# Designing a minibinder against FtsE

The target was the cell division ATP-binding protein FtsE from Moorena.

Target sequence: MTQKAIIKLQGVTTTYPNNRGLFNVNLEVKSGDFLFITGPSGAGKSTLLKLLYGEQRPTQGKVFVDQFNVGQLRGDRLSFLRRRLGIVFQDYKLIPKRTVSENIAFVLWAQSFTRKEIKRRLTPTLKLVGLQHKANCFPEQLSGGEQQRVSLARAIVSTPPLILADEPTGNLDPDNSWQVLNILRKLNHLGTTVIVTTHDENLVRISNQPVVQLREGRLSCPF

Starting minibinder: NKAERAIKKAEAQAEIAELLMKVAETGEITLEEVKRLIKAYAELGKQHEKEDYIFRLEDFLKFLKDYSEELQNAVRKALEEAKQ

The predicted pose of the binder on its target:
């Protein structure tokens, strides 16, 4: 196997009050993998993602993303790591006073992309998520499924090597959930590493993708 | 040297990304933060042509069109100085 690991958790423990958190978690994800992380609410799925993008630090163990020891990153180096990640949130986090196209372009602008590069990337990204006809709409004019696809477009427009999706379908009906998953599967087919947290067992089952289960802060089903 | 120039560029880009993402999340920006962004754009301009600095300030002014005149005027002043 010639793939390199893009994510490594080595003996990771992160503790909270009331004996909650992650406990001795070991995980390796290779570049180009698609992985579901499932488990009930409170199992530690969001904490695991926060460790990957450096919002949370481990109490014990080491977290590596794209060969950075994330727990040791501060300031501009952490900002650099986060710019290599596409993060999809359940709550969309769209800028309400900006249009769909402006919300997506903002990510590139904040990363100092040129006007030419922004224009070149924006139209194909809108087509990929099926929103080219809504480019001039504001978030309040969109359905929940459409808002989530804008959030996904923002996460992918910079062509990040790694996508972290935290319950990306948690607020969506089944048809919209499948649409979001299929966009993620297309990106993975093109070589992007994708990690999806979800408690939706039906979505996991029908997707036929690799899965690990997180229960009470412990991984129980590596594959 | 080459390494120092790359570090300063990376620091400026990180500052810009960090501040603009904060603005996107909060909807708020202070005059001090506007001045920090102008300074960061100026640092990127040292690595590039003067026109790139001017274009970035123009885009920043456009972004601030929904904000106070005080904030917009800080950018307008920097633009006038850059065009001299």
């Amino acid at each position: 196997m010639t793939q390199k690991a893009i994510i490594k958790l080595q003996g990771v423990t992160t503790t909270y009050p009331n004996n909650r958190g992650l406990f001795n978690v070991n995980l390796e994800v290779k570049s180009g993998d698609f992985l579901f992380i499932t488990g009930p609410s409170g199992a530690g799925k969001s904490t695991l993602l926060k460790l990957l993008y450096g919002e949370q630090r481990p109490t014990q163990g080491k977290v590596f993303v794209d060969q950075f020891n994330v727990g040791q990153l501060r300031g501009d180096r952490l900002s650099f790591l986060r710019r290599r990640l596409g993060i999809v949130f359940q709550d969309y986090k769209l800028i309400p006073k900006r249009t769909v196209s402006e919300n997506i372009a903002f990510v590139l602008w904040a990363q100092s992309f040129t006007r030419k590069e922004i224009k070149r990337r924006l139209t194909p990204t809108l087509k990929l998520v099926g929103l080219q006809h809504k480019a001039n709409c504001f978030p309040e004019q969109l359905s929940g499924g459409e808002q989530q696809r804008v959030s996904l477009a923002r996460a992918i427009v910079s062509t990040p090597p790694l996508i972290l999706a935290d319950e990306p379908t948690g607020n969506l009906d089944p048809d919209n959930s499948w649409q979001v998953l299929n966009i993620l599967r297309k990106l993975n087919h093109l070589g992007t590493t994708v990690i999806v947290t979800t408690h939706d067992e039906n979505l996991v089952r029908i997707s036929n993708q690799p899965v690990v289960q997180l229960r009470e802060g412990r991984l129980s089903c590596p594959f | 040297n080459k390494a120092e120039r790359a570090i300063k560029k990376a620091e400026a880009q990180a500052e810009i990304a960090e501040l603009l993402m904060k603005v996107a999340e909060t909807g708020e920006i202070t005059l001090e933060e506007v001045k920090r962004l102008i300074k960061a754009y100026a640092e990127l301009g040292k690595q590039h042509e003067k026109e790139d600095y001017i274009f970035r300030l123009e885009d920043f002014l456009k972004f601030l069109k929904d904000y106070s005149e005080e904030l917009q005027n800080a950018v307008r002043k920097a633009l006038e100085e850059a065009k001299q």

All structures here came from a prediction model, and every effect was obtained by comparing predicted interfaces, with nothing measured experimentally.

## Helix 1 and the surface around target D76 and F106

Trial 1 applied Q13E+A14R to the binder's first helix, and the predicted effect was positive. A14 had simply rested against target D76, whereas R14 kept that packing and added a salt bridge. An unfavorable approach between binder E11 and D76 disappeared, although binder D59 also lost its packing on target W109. Position 13 remained at the margin, grazing target S112 and now A110. The new charge pair was the likeliest source of the gain, but the edits were not tested separately. This variant became the working design.

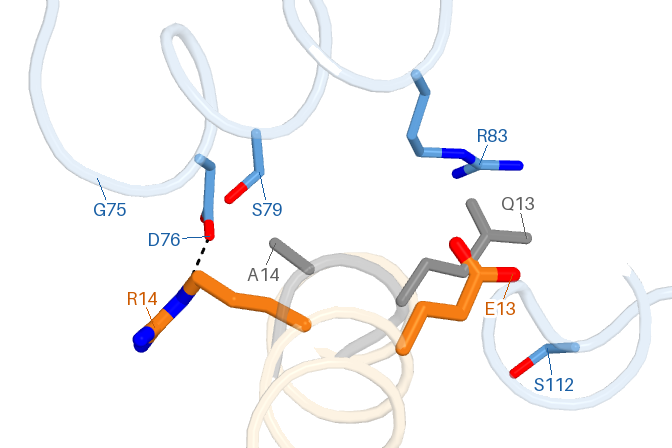
Q13E+A14R near target D76, R83 and S112, with old side chains in gray, new ones in orange and target residues in blue. Each close-up shows one of several predicted models, with close polar atoms joined by dashes; the text follows the consensus of the predictions, so the two can differ.

In trial 2, A17I+F63Q had a strongly negative predicted effect and was discarded. The model could no longer place the binder with confidence. In helix 3, F63 had packed against target F106 and W109 while its backbone formed a hydrogen bond to target R98. Glutamine would be a poor substitute for a ring in this aromatic cluster. Isoleucine might also have crowded position 17 in helix 1, where alanine had just reached target A110.

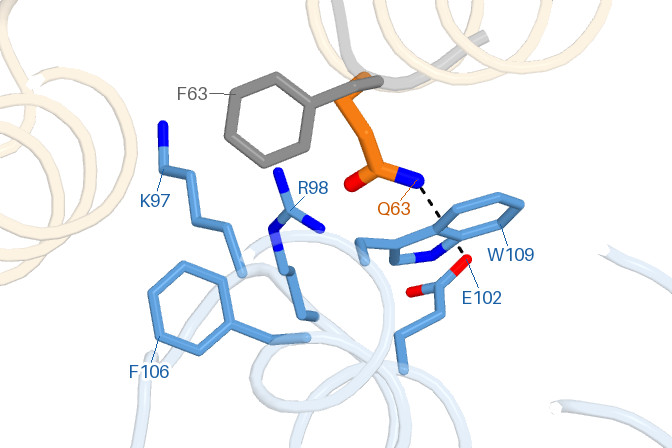
F63Q beside target R98, F106 and W109.

Trial 3 combined M21E+A24W in helix 1, with a large negative effect on the prediction. M21 had lain against target F106, and A24 against target I95 and F106. The variant had no reliable pose, so it offered no new contacts to inspect. Tryptophan may have been too bulky for a site that held alanine, though the charge introduced at position 21 could not be assessed separately. Neither edit was kept.

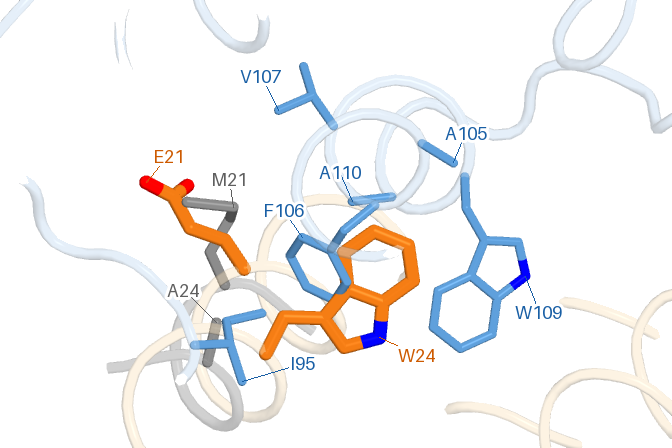
M21E+A24W, laid onto the earlier design's pose, near target I95, F106 and A110.

## The surface around target W109, S112 and R115

For R14K+Y41W+R56K in trial 4, the predicted effect was sharply negative, and the working design stood. Binder R14 had paired with target D76, Y41 in helix 2 had brushed target W109, and R56 in helix 3 had donated a hydrogen bond to the backbone of target S112. The edits preserved charge or aromatic character, yet no dependable complex emerged. Lysine has less reach and fewer hydrogen-bond donors than arginine, and tryptophan needs more room than tyrosine, so any of these substitutions could have mattered.

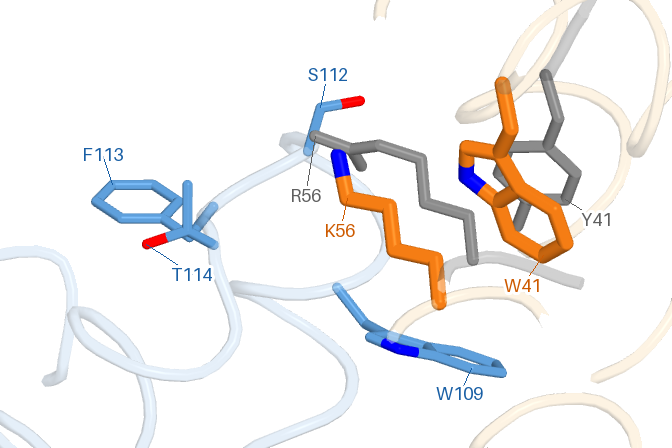
Y41W and R56K near target W109, S112 and T114.

Trial 5 introduced F55H+F63H into helix 3 and was rejected for a strongly negative predicted effect. F55 had packed along target R115, and F63 against the target's aromatic pair, F106 and W109. With histidines in their place, the binding mode became uncertain. Histidine retains a ring but is smaller and more polar. Together with trial 2, this suggested a need for a hydrophobic side chain at position 63, although it was never edited alone.

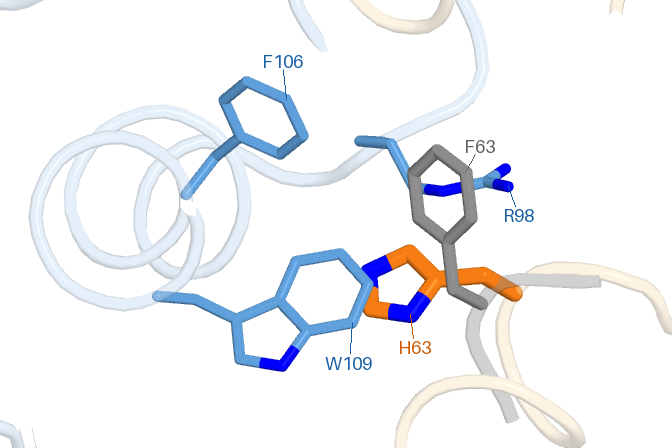
F63H, superimposed on the earlier design's pose, with target R98, F106 and W109.

The predicted effect of E58W+D59Q, in trial 6, was also heavily negative. Both original acids projected from helix 3 to form salt bridges with target R115. The edits removed both charges, and the model found no convincing arrangement of the chains. The acidic pair probably helped anchor this helix, and it stayed in the working design.

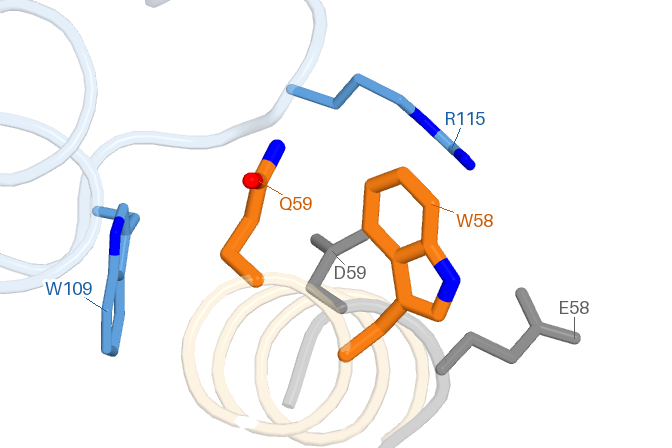
E58W+D59Q next to target W109 and R115.

Trial 7 tested H48R+F55E, which had a positive predicted effect. In helix 2, H48 had made no consistent contact, but the longer R48 reached the backbone of target S112 with a hydrogen bond. E55 packed against target R115 as F55 had, showing that this contact did not require a ring. Its charge may have suited the arginine, although no salt bridge appeared. Binder D59 also regained its packing on target W109. Both edits were carried forward.

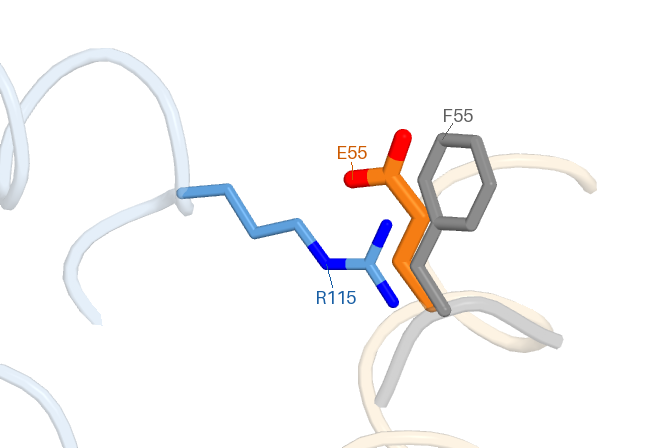
F55E alongside target R115.

With R56N+K65R, trial 8 produced another positive predicted effect and a new working design. The shorter N56 gave up the contacts with target S112 and formed a hydrogen bond to target W109. In the loop after helix 3, K65 had lacked a steady partner, while R65 formed a salt bridge with target E102 at the cost of approaching the like charge of target R98. Elsewhere, binder Y41 settled against W109, and a backbone hydrogen bond appeared between binder E55 and target R115. The benefit could have come from either edit or both.

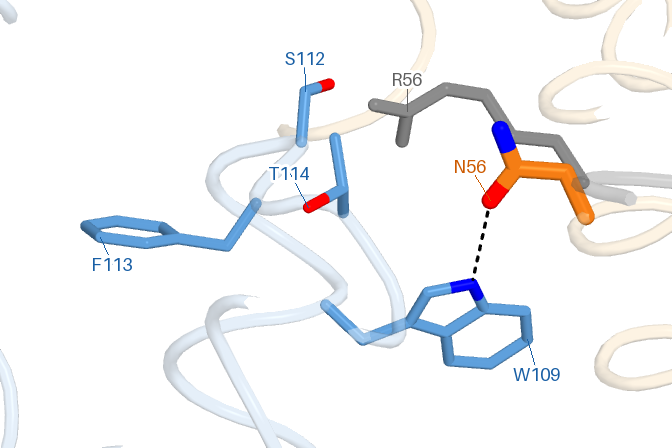
R56N among target W109, S112 and T114.

## The charged flanks at target D76, R83 and R98

Trial 9 made N1S+R14S+K50P, and the prediction showed a large negative effect. Neither N1 at the binder's terminus nor K50 in helix 3 had held a steady contact, while R14 had supplied the salt bridge to target D76. Serine could not replace that charge pair, and proline may have disturbed the helix. With no trustworthy pose, these explanations could not be distinguished. The variant was dropped.

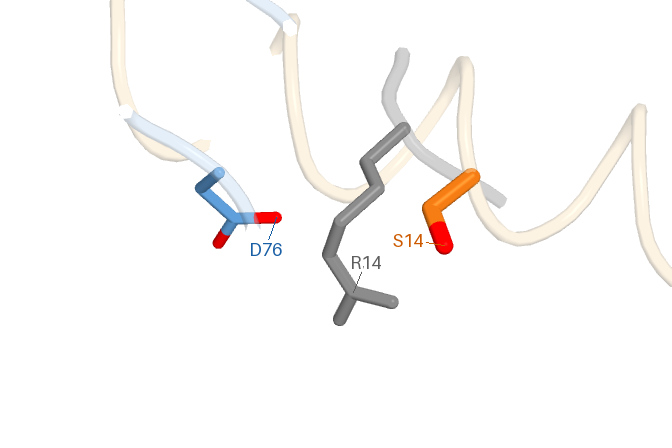
R14S opposite target D76, with the variant laid onto the earlier design's pose.

Y41I+D66F followed in trial 10, and its strongly negative predicted effect left the working design unchanged. I41 lost the packing that tyrosine had made on target W109. In the binder's loop, F66 found target F138 but gave up the salt bridge between D66 and target R98. The new hydrophobic contact apparently did not compensate for the interactions removed.

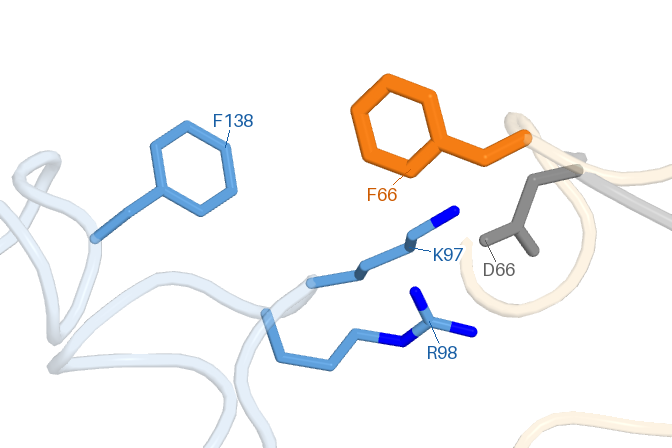
D66F near target K97, R98 and F138.

In trial 11, the predicted effect of E18N+M21E+A24D was positive, and these helix 1 edits were adopted. E18 had had no regular partner, whereas N18 formed hydrogen bonds to target D76 and R83. M21, by then only skimming target F106 and A110, gave way to a salt bridge between E21 and R83. D24 lost alanine's contact with target I95 but still packed on F106 and paired with target R154.

This face of the helix thus seemed to benefit from matching the charges around the target's hydrophobic patch. M21E had also been part of trial 3, so its success here pointed toward A24W as the problem there, although the surrounding sequence had changed too.

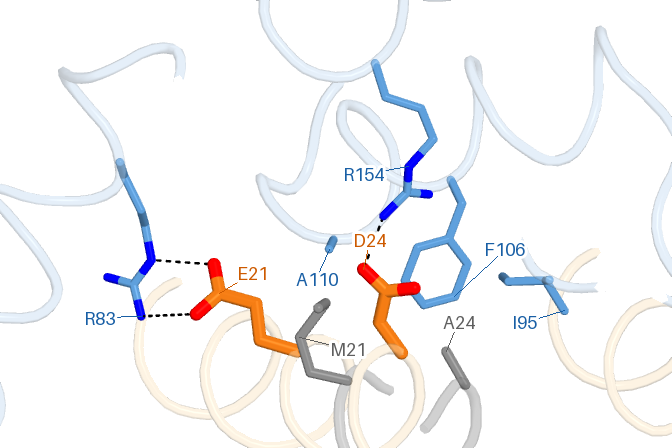
M21E and A24D with target R83, F106 and R154.

Trial 12 paired I16L+R65A, for a strongly negative predicted effect. Position 16 in helix 1 was peripheral with either side chain, though leucine lost a faint contact with target W109. A65 relieved the repulsion with target R98 but abandoned the salt bridge to target E102. Binder N18 also lost its hydrogen bond to target R83, while binder Y41 gained one to W109. The salt bridge may have been worth more than the repulsion cost. The edits were not retained.

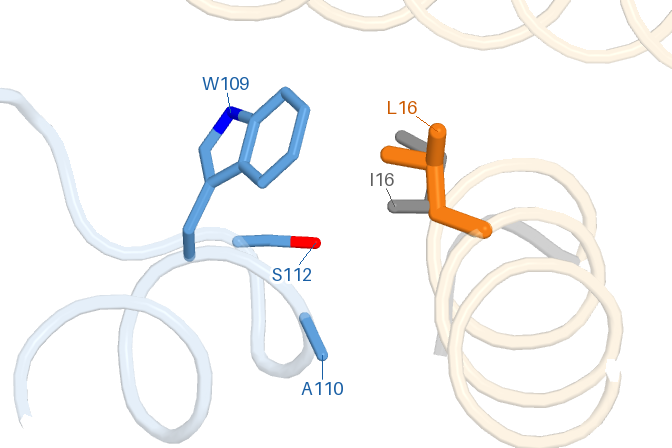
I16L near target W109, A110 and S112.

R14N+L44T+E55K was set aside in trial 13 because its predicted effect was severely negative. The binder's position could no longer be resolved. N14 lacked the charge that had paired with target D76, and K55 put a positive charge where E55 had packed against target R115. Either could plausibly have disrupted the interface. L44 in helix 2 had only grazed target S112, so its contacts offered little explanation.

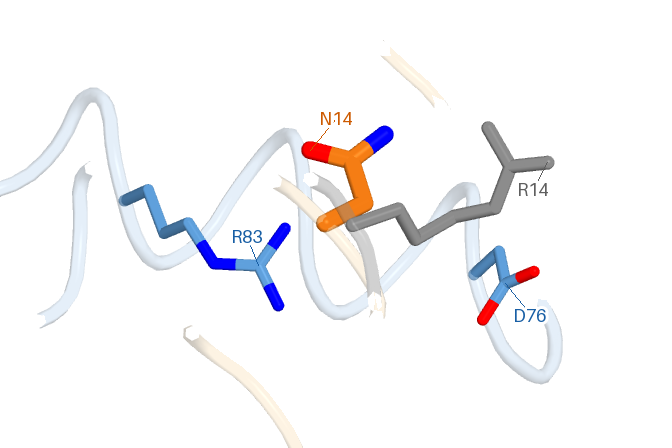
R14N, overlaid on the earlier design's pose, near target D76 and R83.

## Binder position 41 and target W109

Trial 14 examined D24A+Y41L, and the predicted effect was negative. Restoring alanine at position 24 preserved packing on target F106 but removed the salt bridge to target R154. L41, like isoleucine before it, made no lasting contact with target W109. Both losses could have contributed, and the working design kept D24 and Y41.

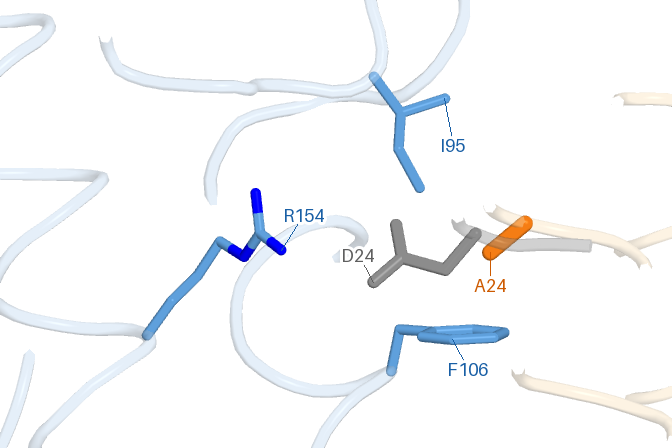
D24A beside target I95, F106 and R154.

A negative predicted effect also followed E25A+Y41H in trial 15. H41 extended the old packing on target W109 to A110 and S112, with hydrogen bonds to S112 and the W109 backbone. In helix 1, A25 brushed target K93 where E25 had had no partner. However, the whole binder shifted. Its I16 and L20 moved against target Q111, L20 left W109, and N18 and E21 lost their bonds to target R83. Richer contacts at one position seemed to have come at the expense of the wider interface, and the variant was not kept.

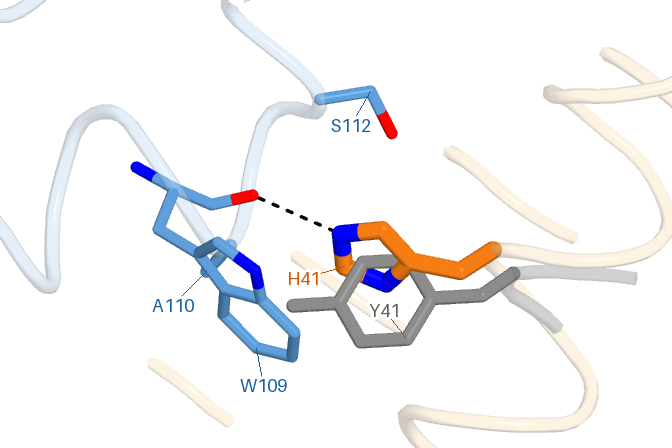
Y41H with target W109, A110 and S112, the old binder being laid onto the new pose.

Trial 16 tried Y41V+K62F, whose predicted effect was strongly negative, so it too was discarded. Y41 had packed on target W109, and K62 in helix 3 had formed a salt bridge with target E102. Valine was probably too short for the first role, phenylalanine lacked the charge for the second, and no credible pose remained.

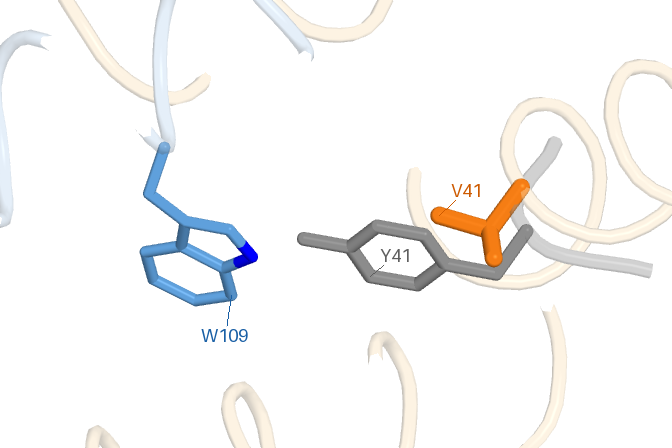
Y41V near target W109.

## The complete interface

The best design was the one from trial 11, carrying Q13E+A14R+E18N+M21E+A24D+H48R+F55E+R56N+K65R. Its interface was predicted with confidence and was far more favorable than that of the starting design.

Final minibinder: NKAERAIKKAEAEREIANLLEKVDETGEITLEEVKRLIKAYAELGKQREKEDYIENLEDFLKFLRDYSEELQNAVRKALEEAKQ

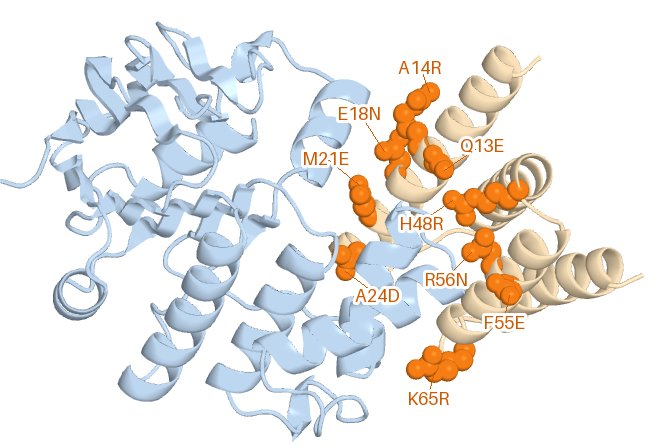
The final complex, with the target in pale blue, the binder in pale orange and side chains that differ from the start as orange spheres.

## What this target wants from a binder

The predictions favored a hydrophobic center, with binder L20, Y41, F60 and F63 covering target W109, and L20 and F63 also meeting F106. Around it they favored complementary charges: binder R14 for target D76, E21 for R83, D24 for R154, E58 and D59 for R115, K62 and R65 for E102, and D66 for R98. Hydrogen bonds completed the surface, from binder N18 to target D76 and R83, N56 to W109, and R48 to the S112 backbone.

The predictions disfavored variants with polar residues at binder position 63, tryptophan at 24, any tested replacement of Y41 or R14, or the loss of established salt bridges. Because edits always came in groups, these preferences remained inferences. Overall, the model favored keeping the aromatic center intact while giving the target's surrounding charges well-placed partners.